Scientist: A tryptophan stands out at this site on the YqaJ viral recombinase domain-containing protein, where two helices of a 64-residue minibinder meet it.

The target sequence is: MKGTLIKRASSLDAVSIESPMTGLGIPDVNYTHGWIECKALKAWPKGAEANPVRFPHAWTKEQQVWGYRREKRGGISLVCCKVSSTWFFFSATTLKVNNLWDNMTRPEMYQWSLKVFEKSLPQKELCEFLKSPYQI

The starting binder is: MSVEEEFKKLEKEARELYEKAEKEGNNEIALQVKVLLNLIKNAPPDDEEALKSLKKFFEKIKKQ

Here is the predicted structure of the unmutated complex.
């Protein structure tokens, strides 16, 4: 999942970050305009229409705070979840303020996403989004 | 009032708060309202559940 994201955003210098300071909550991916925290599931769990989808190795408190603080200071800090073939992108602030970290049903993941890509992650559209993810 | 009309009212109020936050240099509020406006734009115009959730988000933004 992360490898595909990096490949499709390579024109924005997307790279995987290996941090020796694992307790700081720094996101997995950095690019020219900001940071992306990544999680993946191979398939939708049964009951996802009515029950929260849970990710393995859920986000730590430090990860939740890091992204929120970054956005408060004017930076871009996104959360990318891939479930099956669908890619969801969220503002870290949205997840924090609305108590949505690891706490969304499938319909809620669609509702609260800034952007959703079905089946594929097209390079042009992804990079346009990543340059200005909060644009209205 | 219809769900669509309520979405338009929410959008109008959110844009007013956005302008106020920008004028005051309140970057935290301004970002949250931009995110809210994006979510309003993406919602189906007849989605009452989304409307309820986004109204709650707006109230949380205003309480900060």
């Amino acid at each position: 999942m992360k490898g595909t994201l990096i490949k499709r955003a390579s024109s924005l210098d997307a790279v995987s970050i290996e941090s020796p300071m694992t307790g700081l909550g720094i996101p997995d991916v950095n690019y020219t305009h900001g940071w992306i925290e990544c999680k993946a599931l191979k398939a939708w769990p049964k009951g996802a229409e009515a029950n929260p989808v849970r990710f393995p190795h859920a986000w730590t408190k430090e990860q939740q705070v890091w992204g929120y603080r970054r956005e408060k200071r004017g930076g871009i800090s996104l959360v990318c979840c891939k479930v099956s073939s669908t890619w969801f992108f969220f503002s870290a602030t949205t997840l924090k303020v609305n108590n949505l970290w690891d706490n969304m049903t499938r319909p809620e993941m669609y509702q609260w996403s800034l952007k959703v890509f079905e089946k594929s992650l097209p390079q042009k559209e992804l990079c346009e989004f990543l340059k200005s993810p909060y644009q209205i | 009032m219809s769900v669509e009309e309520e979405f338009k009212k929410l959008e109008k109020e959110a844009r007013e708060l956005y302008e106020k936050a920008e004028k005051e240099g309140n970057n935290e509020i301004a970002l949250q309202v931009k995110v809210l406006l994006n979510l309003i734009k993406n919602a189906p115009p007849d989605d009452e559940e989304a409307l309820k959730s986004l109204k709650k988000f707006f109230e949380k933004i205003k309480k900060q």

How do they fit together?

Colleague: Every structure here is predicted, and every verdict on binding is computed from those structures rather than measured. The tryptophan is target Trp112, surrounded by binder Leu39, Ser53, Leu54 and Phe57. The binder's second helix also runs past target Lys72, Leu114, Tyr134 and Ile136, while its third reaches Val97 and Gln111. Each round is compared with the reference, the best design so far.

Scientist: What happens with Glu28Gln and Asn42Ile, in the binder's second helix?

Colleague: The pair ranks far lower. Glu28 originally forms a salt bridge with target Lys72 and a hydrogen bond with Tyr68, while Asn42 bonds to the backbone of target Leu114. The variant cannot be placed reliably. Losing both a charge and a hydrogen-bonding side chain may explain that, but their effects cannot be separated.

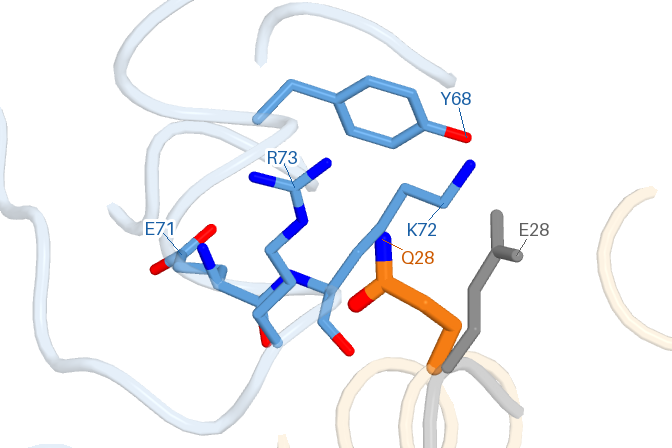
Glu28Gln laid onto the earlier pose, with the old side chain gray, the new one orange, and target residues including Tyr68 and Lys72 blue. These views use one predicted model apiece and draw its polar contacts as dashes; a bond that most other predictions lack is treated as absent in the text.

Scientist: And Asn42Lys alone?

Colleague: It is predicted to diminish binding. Lysine bonds to the target backbone at Tyr110 and Ser113 instead of Leu114, so its longer reach seems a poor trade.

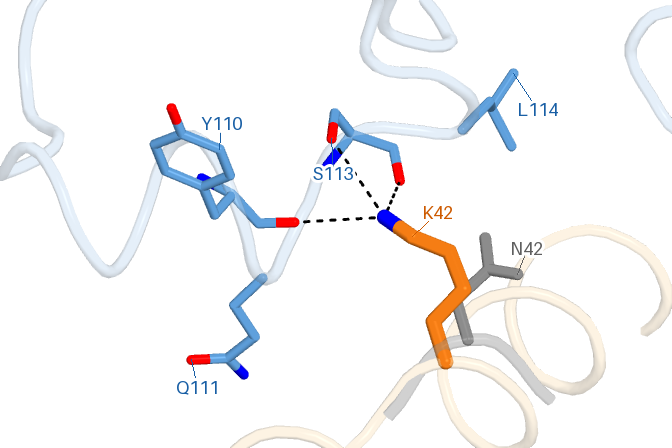
Asn42Lys beside target Tyr110, Ser113 and Leu114.

Scientist: What about Leu39Met in the second helix with Phe57His in the third?

Colleague: That design ranks lower. Met39 keeps target Trp112 and adds Gln111, but His57 retains only Trp112, giving up Val97 and Asn98. The binder shifts, gaining contacts at target Ile136 and the Lys72 backbone while losing others, including Ser91 and Thr93. The smaller, more polar ring may be responsible, though either swap could contribute.

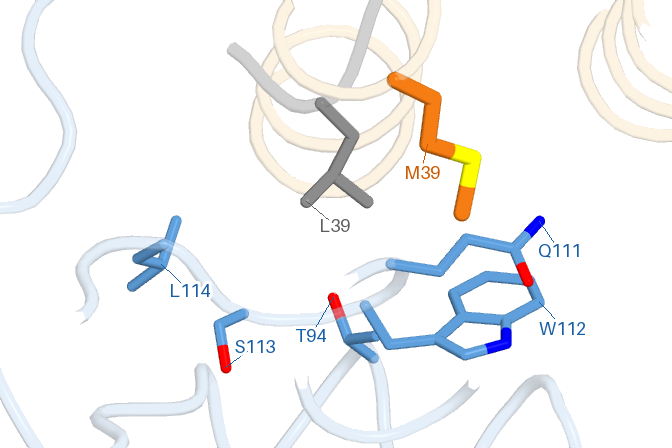
Leu39Met beside target Gln111 and Trp112.

Scientist: How do Arg15Leu in the first helix and Ser53Phe in the third fare?

Colleague: Together they are predicted to diminish binding sharply. Before the swaps, Arg15 only grazes target Ile136 and Ser53 rests against Trp112; afterward, no dependable arrangement emerges. A bulky ring might crowd the tryptophan, but this round does not isolate it.

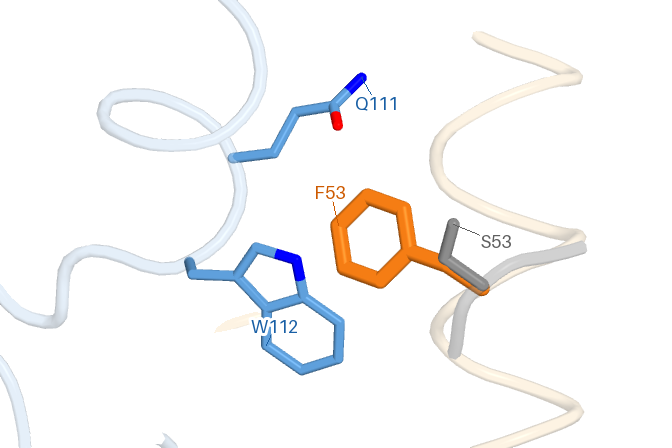
Ser53Phe near target Gln111 and Trp112.

Scientist: And Ala50Glu with Lys60Pro, both in the third helix?

Colleague: They rank far lower. In the reference, Ala50 touches target Gln111, and Lys60 lies against Val97 and bonds to its backbone. The new contacts are uncertain. Proline cannot donate that bond and tends to disrupt helices, while glutamate adds bulk and charge, so either could be costly.

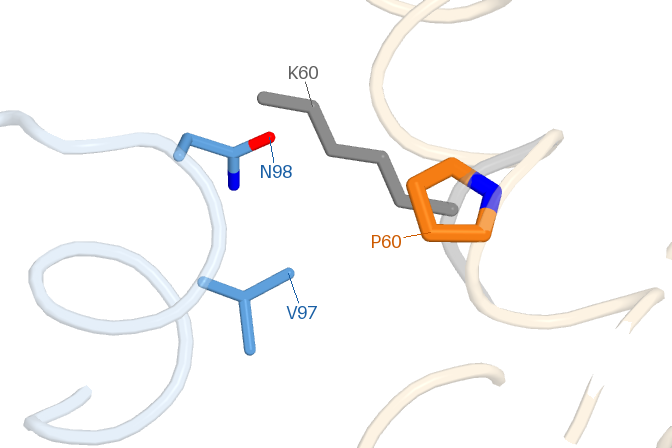
Lys60Pro laid onto the earlier pose, near target Val97 and Asn98.

Scientist: What do Leu31Ile and Lys34Arg do in the second helix?

Colleague: Predicted binding is greatly diminished. Leu31 meets target Glu71 and Tyr134, and Lys34 also leans on Tyr134, but the variant finds no convincing placement. The contacts don't explain so large a loss from such conservative swaps.

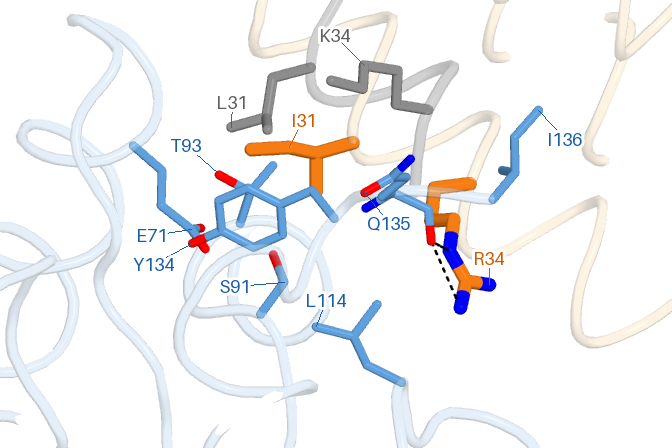
Leu31Ile and Lys34Arg near target Glu71, Tyr134 and Ile136.

Scientist: What about Leu54Phe in the third helix?

Colleague: It is predicted to boost binding and becomes the reference. Leucine touches target Trp112, whereas phenylalanine reaches Gln111 as well. Its broad ring probably covers this patch more fully while keeping the contact hydrophobic.

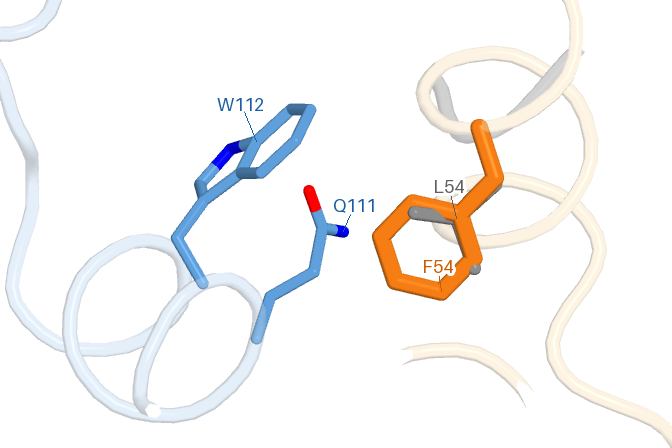
Leu54Phe beside target Gln111 and Trp112.

Scientist: On that background, how do Glu28Gln and Phe57Val fare?

Colleague: They rank far lower, leaving the binder's position unresolved. Glutamine lacks the charge for Glu28's salt bridge to target Lys72, and valine is probably too short to span Val97, Asn98 and Trp112 as Phe57 does. Neither swap can be singled out here.

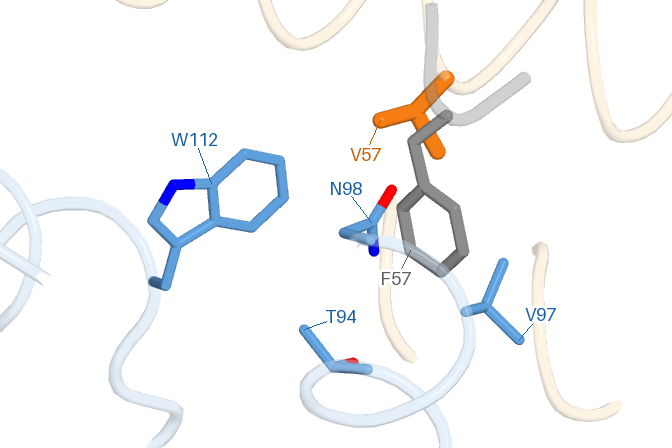
Phe57Val near target Val97, Asn98 and Trp112.

Scientist: And Phe57Ile by itself?

Colleague: This swap is predicted to diminish binding severely. Phenylalanine's contacts with target Val97, Asn98 and Trp112 give way to an unreliable model. Since isoleucine is also hydrophobic, the position seems to need a large, flat, nonpolar ring, consistent with the histidine and valine rounds.

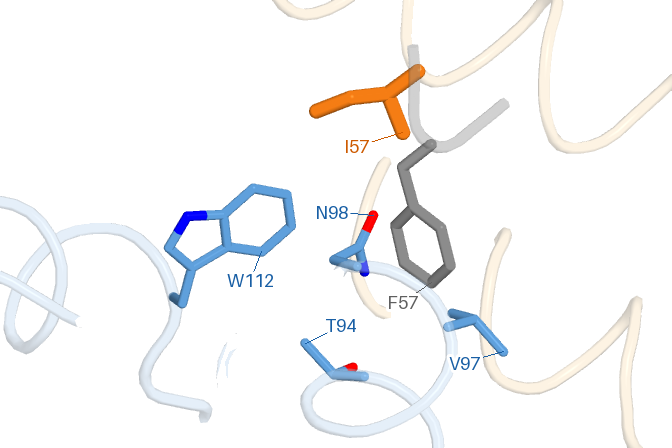
Phe57Ile near target Val97, Asn98 and Trp112.

Scientist: What happens with Asn38Val in the second helix and Glu49Pro in the third?

Colleague: The design ranks far higher, and both swaps enter the reference. Position 38 keeps target Leu114 and exchanges a hydrogen bond to the Gln135 backbone for contact with Tyr134. Binder Asn42 gains a bond to the target's Ser113 backbone. Position 49 only brushes target Gln111 before and after. Valine plausibly suits its nonpolar neighbours, and proline may steady the beginning of its helix, but the credit belongs to the pair.

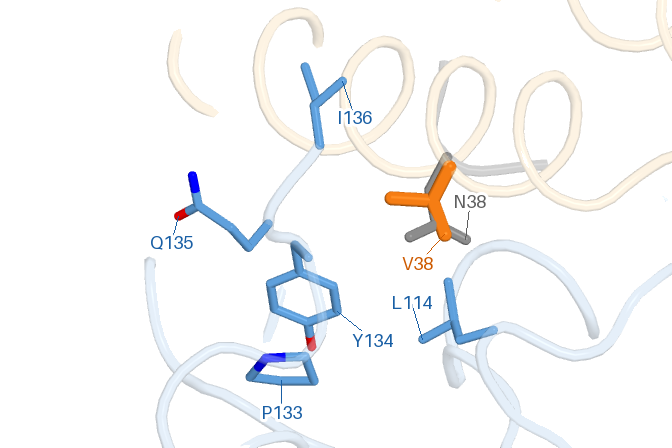
Asn38Val among target Leu114, Tyr134 and Gln135.

Scientist: How does Lys34Arg do alone?

Colleague: It ranks about level, so lysine stays. Arginine preserves the contact with target Tyr134 and extends to Ile136, showing that an added contact need not raise the ranking.

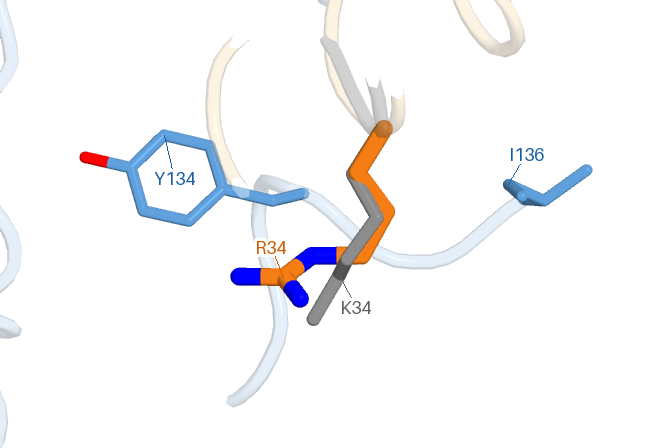
Lys34Arg beside target Tyr134 and Ile136.

Scientist: And Val38Phe with Asn42Tyr?

Colleague: That pair ranks far below the reference. Val38 fits against target Leu114 and Tyr134, and Asn42 bonds to the Ser113 and Leu114 backbone, but their replacements yield no trustworthy complex. Two large rings a helical turn apart may overfill the space.

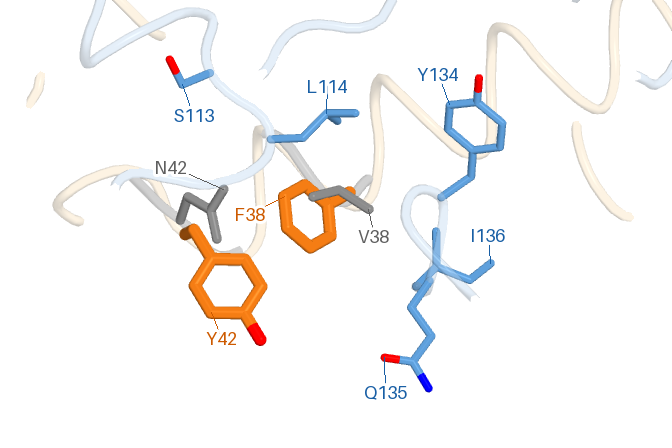
Val38Phe and Asn42Tyr near target Ser113, Leu114 and Tyr134.

Scientist: What about Asn27Gly in the second helix?

Colleague: Predicted binding is essentially unchanged, and the reference stands. Neither residue makes lasting contact with the target, which probably explains the tolerance.

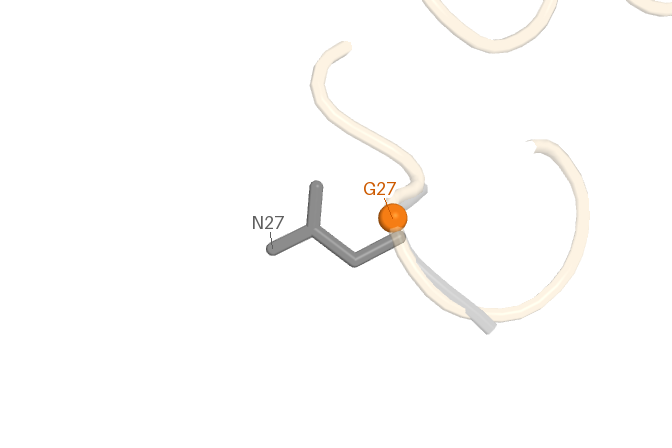
Asn27Gly, with no target residue near enough to be drawn.

Scientist: And Leu37Val, further along that helix?

Colleague: It ranks about the same and is not kept. Both side chains touch target Ile136, which binder Tyr18 now meets too. A smaller hydrophobic residue appears adequate here.

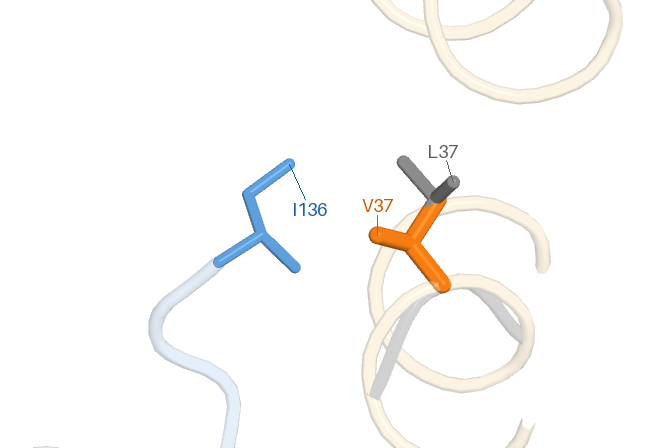
Leu37Val beside target Ile136.

Scientist: How do Glu28Ala and Leu31Ile fare?

Colleague: The ranking holds steady, so neither is carried forward. Alanine still touches target Lys72 without the salt bridge, and isoleucine keeps leucine's contacts with Glu71 and Tyr134. The bridge thus looks dispensable in this reference. Leu31Ile and Lys34Arg are now tolerated in separate rounds, so their earlier loss may reflect the combination or the different background.

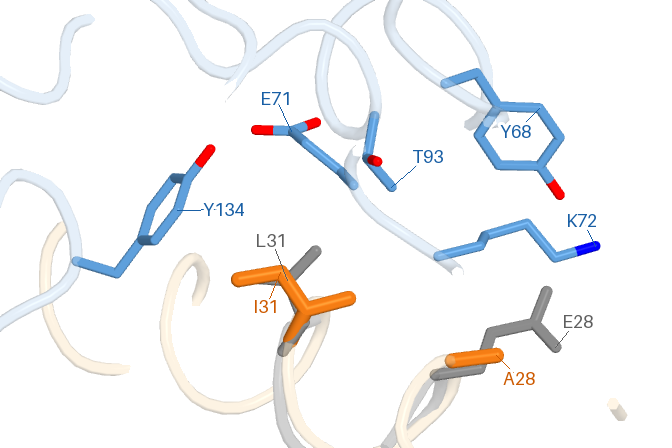
Leu31Ile and Glu28Ala near target Glu71, Lys72 and Tyr134.

Scientist: What does Asn42Arg do?

Colleague: It leaves predicted binding about where it is, and asparagine stays. Arginine gives up the bonds to the target's Ser113 and Leu114 backbone and lies against Leu114 instead. That packing may compensate, though the contacts don't settle why lysine ranks lower on the starting background.

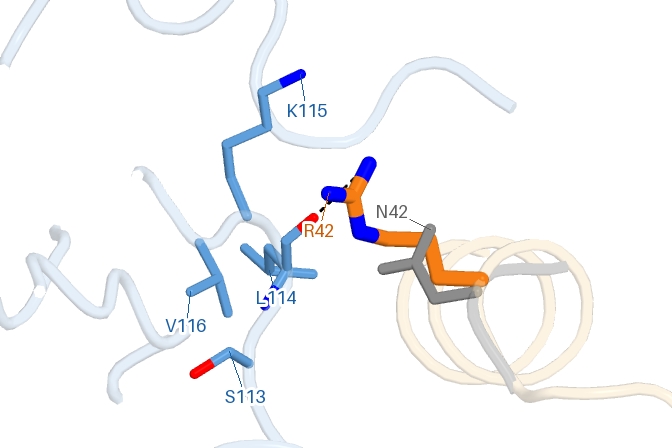
Asn42Arg near target Ser113, Leu114 and Lys115.

Scientist: And Asn27Gly with Val35Leu, both in the second helix?

Colleague: They are predicted to boost binding, and both join the reference. Position 27 still has no stable contact. Val35 meets target Ser91 and Tyr134; leucine keeps those and adds Thr93 and Leu114, while binder Lys41 gains target Ile136. Because Asn27Gly alone is neutral on the same reference, leucine is the likely cause, presumably filling space that valine leaves open.

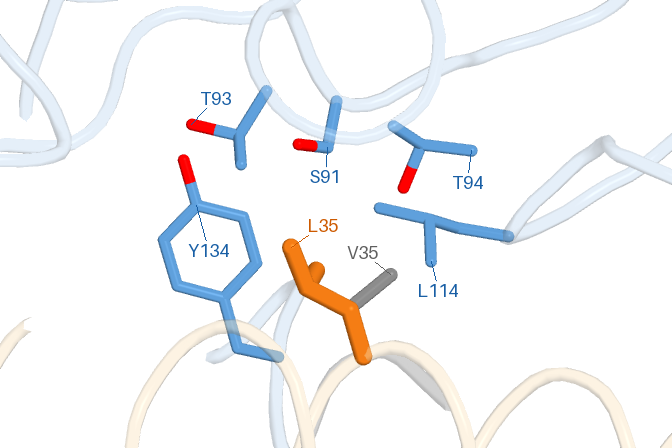
Val35Leu among target Ser91, Thr93, Leu114 and Tyr134.

Scientist: Which design ranks highest overall?

Colleague: The one carrying Asn27Gly, Val35Leu, Asn38Val, Glu49Pro and Leu54Phe. It ranks far above the start, with a confidently predicted interface.

Its sequence is: MSVEEEFKKLEKEARELYEKAEKEGNGEIALQVKLLLVLIKNAPPDDEPALKSFKKFFEKIKKQ

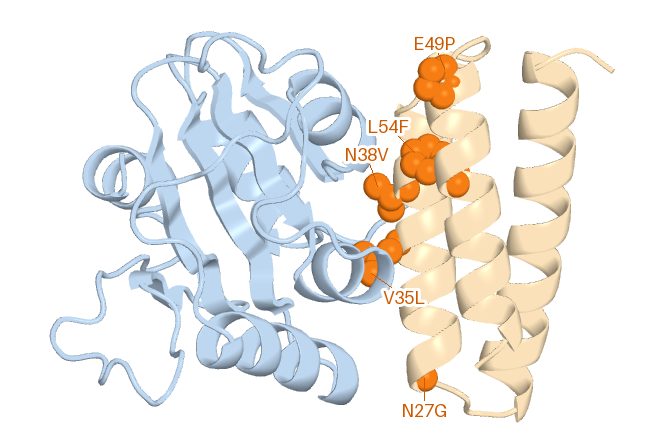
The final complex, with the target pale blue, the binder pale orange and side chains that differ from the start as orange spheres.

Scientist: So what does this target want from a binder?

Colleague: The predictions favor two well-fitted hydrophobic patches. Around target Trp112, they favor phenylalanines at binder positions 54 and 57, reaching target Gln111 and Val97 respectively, with binder Leu39 alongside. Around target Leu114, Tyr134 and Ile136, they favor aliphatic side chains: leucine at binder position 35 and valine at 38, the latter introduced together with Pro49.

Binder Asn42 and Lys60 supply hydrogen bonds to the target backbone, although arginine serves about equally at 42. Positions 27, 28, 31, 34 and 37 allow some latitude once Phe54, Val38 and Pro49 are present.

The predictions most clearly disfavor losing the ring at 57, and also count against lysine at 42. With less certainty, since the evidence comes from paired swaps, they argue against bulky aromatics at 38, 42 and 53, glutamate at 50 and proline at 60.